# Editing a minibinder against a kinesin-associated protein

The target was a kinesin-associated protein from Sarcocystidae, possibly a single domain of it: MVKRGIIPLLVDSLNRKQRDLVHVCISFLWKLSVMNKNKDEIVKCGFLSKATHLLQTFLEKTSCTAPTITVLLKTLYNLSFDPAIAADMVDCGILSRVADLVAIPAVRPAAIRVLYQLTIEARGSSLLTFHKSGIPLLLDIAAATPKDACINE

The starting design was an 89-residue minibinder: SMINRLIELLRSILALVTKADKKAKKSPPKTKKILASLIKRLIKLAYRALTLVEEAMDDPSPENIAYAAREREKIIAEVEQVAREVDAQ

A model of the two together, with the target as the first chain:
Amino acid sequence: MVKRGIIPLLVDSLNRKQRDLVHVCISFLWKLSVMNKNKDEIVKCGFLSKATHLLQTFLEKTSCTAPTITVLLKTLYNLSFDPAIAADMVDCGILSRVADLVAIPAVRPAAIRVLYQLTIEARGSSLLTFHKSGIPLLLDIAAATPKDACINE
Amino acid sequence: SMINRLIELLRSILALVTKADKKAKKSPPKTKKILASLIKRLIKLAYRALTLVEEAMDDPSPENIAYAAREREKIIAEVEQVAREVDAQ
């Protein structure tokens, strides 16, 4: 099944302007990201670059809806359990964009879960302290319970 | 429009994948294997549906729209068969 075909097509579809299509494609990627064997292919197809762009367009209020960003954050959360992928997420600027999302109530719980996972990576914790909301965000992450973080596995 | 109908088909396939996955987590190993095979069939159907979306967006000719409509009906029939097999587990 996932040896061939659908993951490149799903990731390529994230560039389309049809919001419902983008949402359903991210939702498929979310389900596929639960399985470790799929995580490398999702990233290899350029998912992190596409995710960074979607987060940015949502922060700029030019595209994407809160439900779509929530599913995107759930997908990023699943990927972040791979340490190499988590490091890539920090390096490509996803951390600062997710930190900005904490201010938006509709996506805040999903955003905090991603930040929690990325702060386990030592570079992620360091970069968050320099974020403009760093101390309040670290306190919010400390208050979050790990039980909620494991529900989607 | 045909694109919207194909997107709805993708959404229904995703719902069935979700249902089958939830059921598999509660199931004995033999039933888990059956449900995993059904999920694989659903992913193949999603690939076919998504390919039709891309083709219809890239070339919305009447011929391609008619082809997409016929293929959508075949995919729906297969999805309904898989849904019955999931419910039987």

The site was largely helical, with a hydrophobic patch formed by target Ile6, Leu9, Leu10, Leu21, Val24, Cys25 and Phe28. Around it lay the target's charged Arg4, Arg16, Asp20 and Lys31. The binder met this surface with helices 1 and 2.

All structures and outcomes here were computed, not measured, and real binding may differ. Each round was made from, and compared with, the best design so far, called the parent sequence.

## 1. D21E

Binder Asp21, in helix 1, had no steady contact with the target. Lengthening it to glutamate was predicted to impair binding, and the edit was dropped. The variant could not be placed reliably on the target, and the contacts did not explain why.

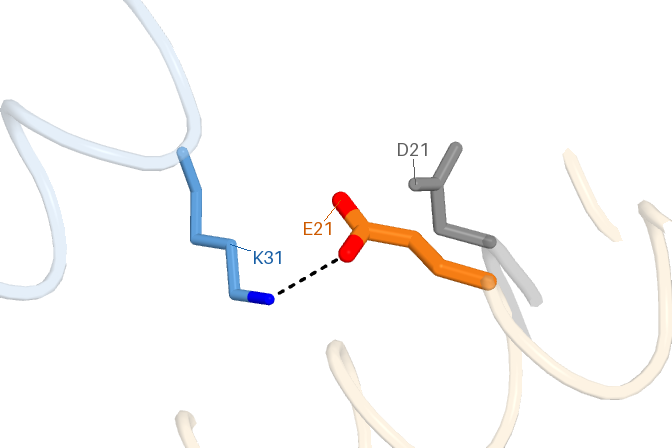
D21E near target Lys31, with the old side chain gray, the new one orange and the target residue blue. Here and below, any dashes link polar atoms that lie close in one sampled model; the text follows the consensus of the predictions, so the two can differ.

## 2. T18S

Binder Thr18, in helix 1, rested against target Lys31. Serine was expected to make little difference, so the parent sequence stayed. Ser18 formed a hydrogen bond to target Arg16, across the site, which suggested a different docking arrangement with no clear advantage.

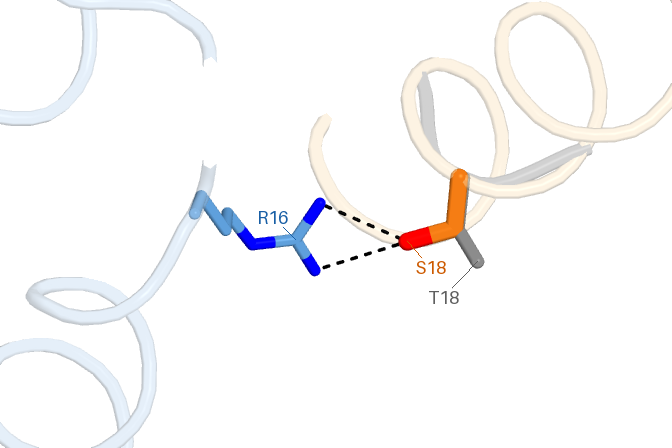
T18S with target Arg16, the old binder laid onto the new pose.

## 3. L14E+T18S

In binder helix 1, Leu14 lay against target Ser27 and Phe28, and Thr18 against target Lys31. The pair was predicted to improve binding, and both edits were carried forward.

The binder shifted: Glu14 touched target Val24 as well as Ser27 and Phe28, while Ser18 only grazed Lys31. Glutamate may suit this edge of the patch because its methylene groups can pack while its charge stays exposed. T18S alone had been neutral, which pointed to L14E, although the edits may have worked together.

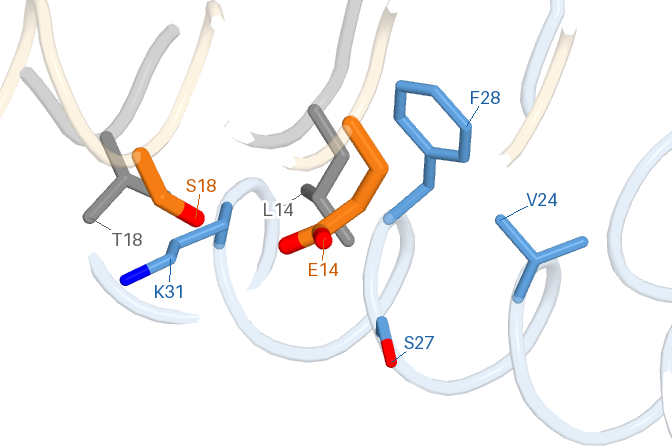
L14E+T18S with target Val24, Ser27, Phe28 and Lys31.

## 4. Y47D

Binder Tyr47, in helix 2, covered target Gly5, Ile6 and Leu9. Aspartate was expected to hurt badly and was discarded. No dependable complex emerged, probably because a short, charged side chain could not replace a ring lying over nonpolar surface.

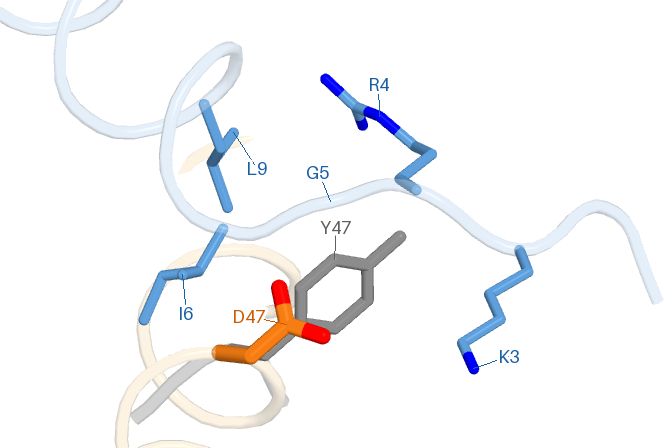
Y47D with target Lys3, Arg4, Gly5, Ile6 and Leu9.

## 5. A46K+L50Y

In binder helix 2, Ala46 touched target Phe28, and Leu50 touched target Leu9 and Leu10. Together the edits were predicted to impair binding severely, and neither was kept. The binder's placement became uncertain. Either larger side chain could have crowded the hydrophobic patch, and this round could not separate them.

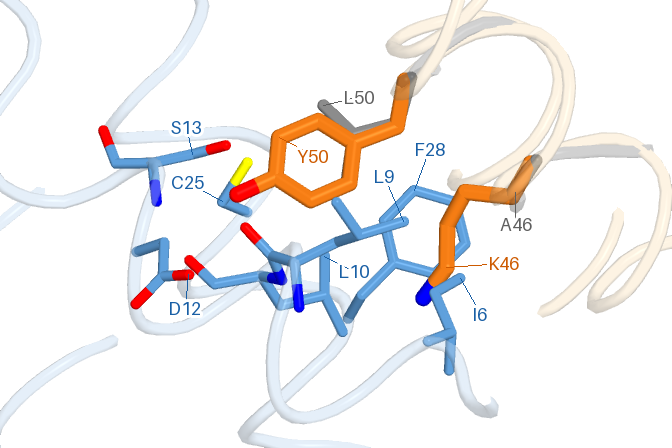
A46K+L50Y laid onto the earlier design's pose, with target residues including Leu9, Leu10, Cys25 and Phe28.

## 6. A46L

Binder Ala46, next to target Phe28, was now changed alone to leucine. This was expected to hurt, so alanine stayed. The variant had no convincing bound arrangement. Since leucine is also nonpolar, the likely problem was a lack of room beside the aromatic ring.

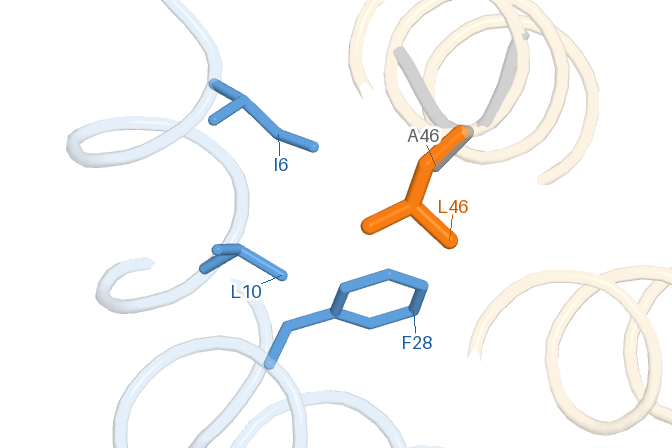
A46L laid onto the earlier design's pose, with target Ile6, Leu10 and Phe28.

## 7. E14L+D58Q

Binder Glu14 contacted target Val24, Ser27 and Phe28, while Asp58, in binder helix 2, formed a salt bridge with target Arg16. Replacing both acids was predicted to impair binding, and the parent sequence stood. No new contacts could be trusted. Undoing the earlier edit at position 14, removing the charge opposite Arg16, or both could have been responsible.

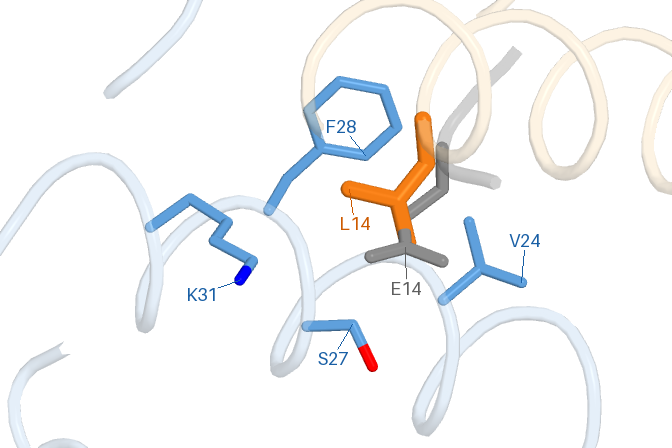
E14L with target Val24, Ser27, Phe28 and Lys31.

## 8. E55T

Binder Glu55, in helix 2, had no regular partner on the target. Threonine was expected to help, and it entered the parent sequence. Thr55 made no steady contact either, but neighboring binder Glu54 gained a salt bridge with target Arg4. The benefit was presumably indirect, perhaps from thinning a cluster of negative charges on the helix.

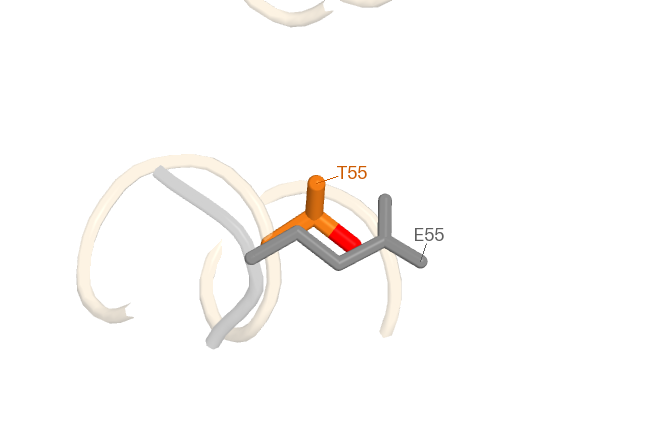
E55T, with no target residue close enough to be drawn.

## 9. D21E

By now, binder Asp21 formed a salt bridge with target Lys31. In this setting glutamate was again predicted to impair binding, and it was left out. Glu21 only brushed Lys31, which instead made a salt bridge with binder Glu14 and a hydrogen bond with binder Ser18. The shorter acid seemed to fit better, and the new contacts evidently did not compensate.

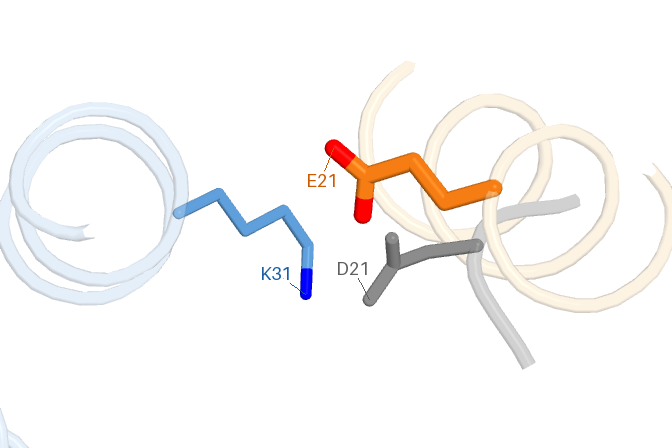
D21E with target Lys31.

## 10. L50V

Binder Leu50 sat among target Leu9, Leu10 and Cys25. Shortening it to valine was expected to hurt greatly, so leucine remained. The binder found no reliable position. Valine probably could not fill the same space, and its branching near the backbone is also less favorable in a helix.

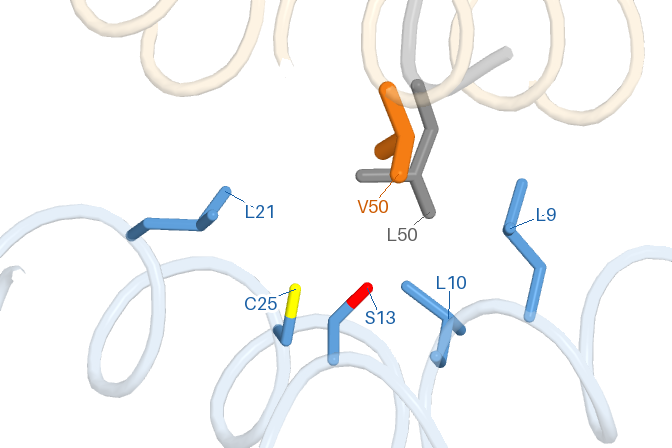
L50V with target Leu9, Leu10, Ser13, Leu21 and Cys25.

## 11. S18Y

Binder Ser18 made only glancing contact with target Lys31. A tyrosine there was predicted to impair binding sharply and was not adopted. The complex was too uncertain to interpret. Threonine and serine had both been tolerated, so the ring may have been too bulky.

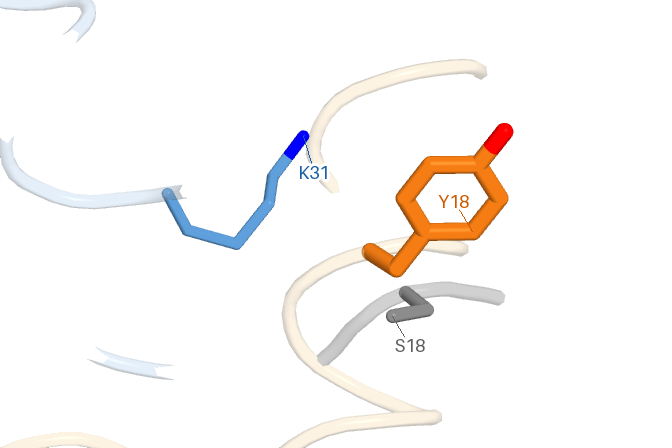
S18Y with target Lys31.

## 12. L50Y

Binder Leu50, in contact with target Leu9, Leu10 and Cys25, became tyrosine, this time with Ala46 intact. The edit was expected to hurt severely and was rejected. Again there was no trustworthy complex, so L50Y alone could have accounted for round 5. With both smaller and larger residues disfavored, this spot appeared to need a close match in shape.

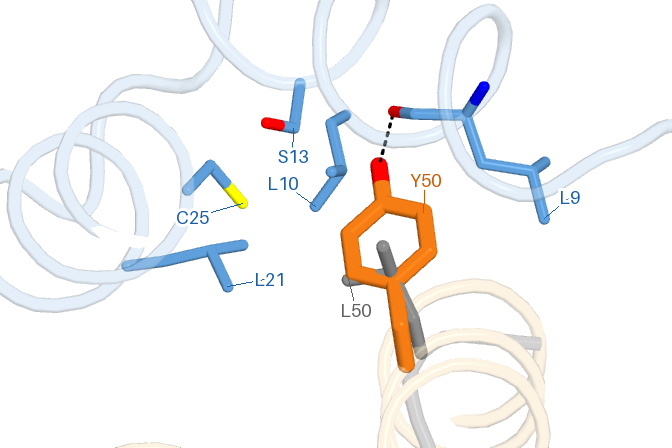
L50Y with target Leu9, Leu10, Ser13, Leu21 and Cys25.

## 13. E54K

Binder Glu54, in helix 2, held a salt bridge with target Arg4. Reversing its charge was predicted to improve binding greatly, and the variant became the parent sequence.

Lys54 lay against target Leu9, while binder Tyr47 lost its packing against Arg4 and its hydrogen bond to that residue's backbone. Lysine's long hydrocarbon stem may have extended the cover over the hydrophobic patch, though the contacts did not fully explain so large a gain.

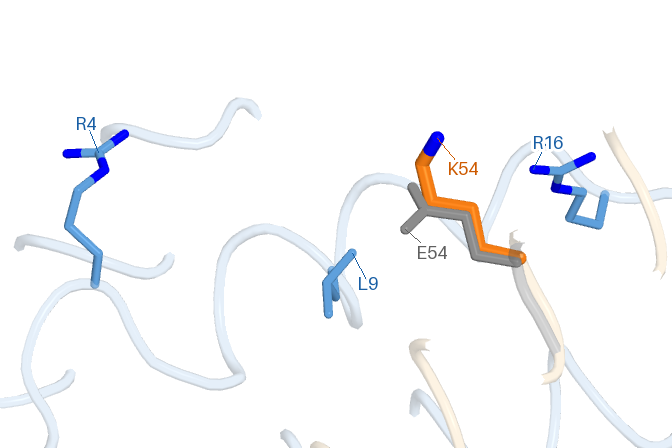
E54K with target Arg4, Leu9 and Arg16.

## 14. Y47H

Binder Tyr47 still lay over target Gly5, Ile6 and Leu9. Histidine was expected to leave binding about the same, and tyrosine was retained. His47 kept Gly5 and Ile6 but no longer reached Leu9. Set beside the aspartate result, this suggested that a flat ring mattered more than tyrosine's full length.

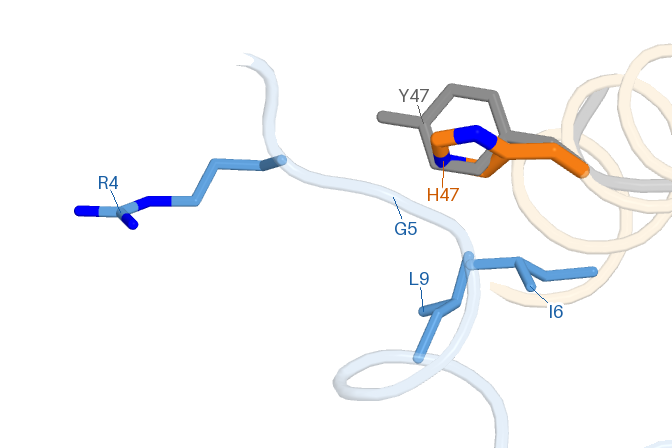
Y47H with target Arg4, Gly5, Ile6 and Leu9.

## 15. I7L+L50M

Binder Ile7, in helix 1, touched target Asp20 and Leu21, and binder Leu50 touched target Leu9, Leu10 and Cys25. The two edits were predicted to impair binding strongly and were set aside.

Both new residues kept those partners; Met50 also reached target Leu21, and binder Ser18 gained a hydrogen bond to target Lys31. However, binder Arg11 lost its salt bridge with target Asp20, and binder Glu14 lost target Val24. Altered side-chain shapes may have nudged helix 1, but neither edit could be singled out.

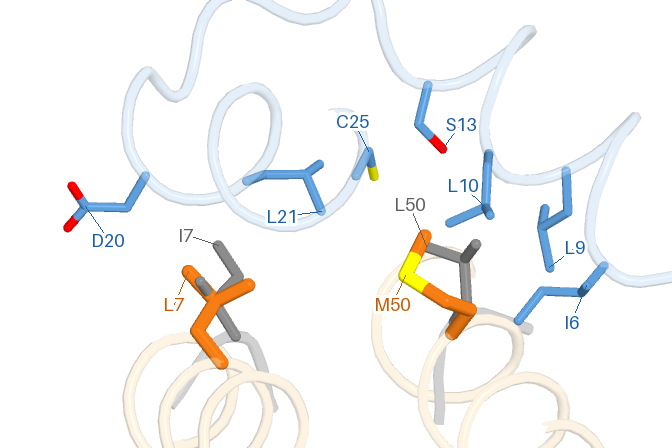
I7L+L50M with target residues including Leu9, Leu10, Asp20, Leu21 and Cys25.

## 16. R11E+D58Q

Binder Arg11, in helix 1, paired with target Asp20 and leaned on Val24, while binder Asp58 paired with target Arg16. Changing both was expected to hurt badly, and the parent sequence was kept.

Glu11 still touched Val24 but brought a negative charge close to Asp20. Gln58 hardly reached Arg16, and binder Val53 lost contact with target Leu21. Losing both salt bridges and adding repulsion was the likely cause, with each edit's share unknown.

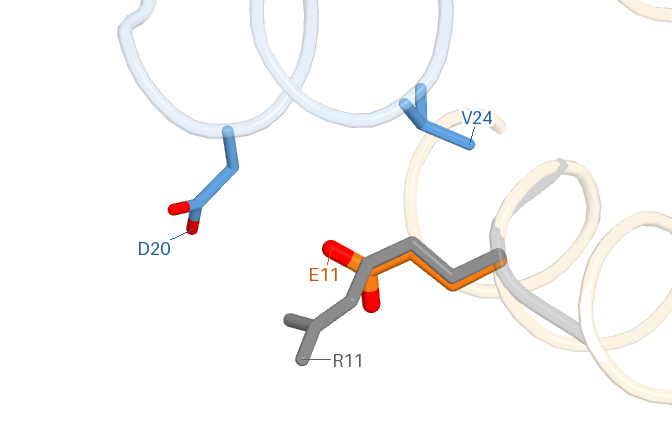
R11E with target Asp20 and Val24.

## The final design and what the target wanted

The best design overall came from round 13 and carried L14E+T18S+E54K+E55T: SMINRLIELLRSIEALVSKADKKAKKSPPKTKKILASLIKRLIKLAYRALTLVKTAMDDPSPENIAYAAREREKIIAEVEQVAREVDAQ

It was predicted to bind far better than the starting design, and its interface was modelled with confidence.

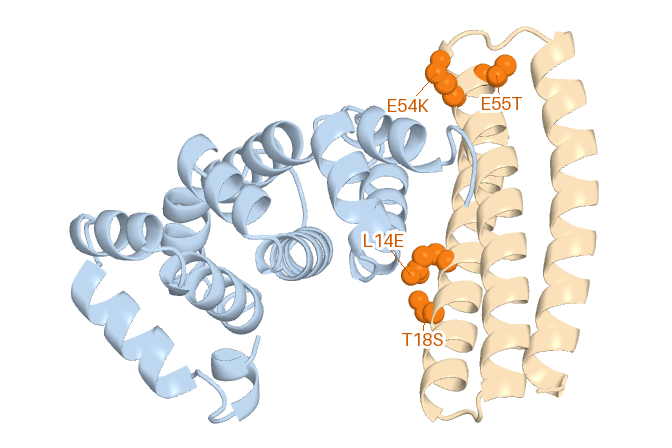
The whole final complex, with the target pale blue, the binder pale orange and the side chains that differ from the start as orange spheres.

The predictions favored a closely fitted nonpolar center. Binder Leu50 met target Leu9, Leu10 and Cys25, a small Ala46 met target Phe28, and a ring at binder position 47 covered target Gly5 and Ile6. Binder Ile7, Leu10, Ile13, Ile43, Val53 and Met57 completed the packing, although none was tested alone.

At the rim, the favored design paired binder Arg11, Asp21 and Asp58 with target Asp20, Lys31 and Arg16, respectively. It also had long, charged side chains able to pack, Glu14 and Lys54, along with a small residue at binder position 18 and threonine at 55.

The predictions argued against bulk at binder positions 18 and 46, aspartate at 47, a longer acid at 21 and replacing Leu50. They also disfavored the combined edits that removed the charges facing target Arg16 and Asp20.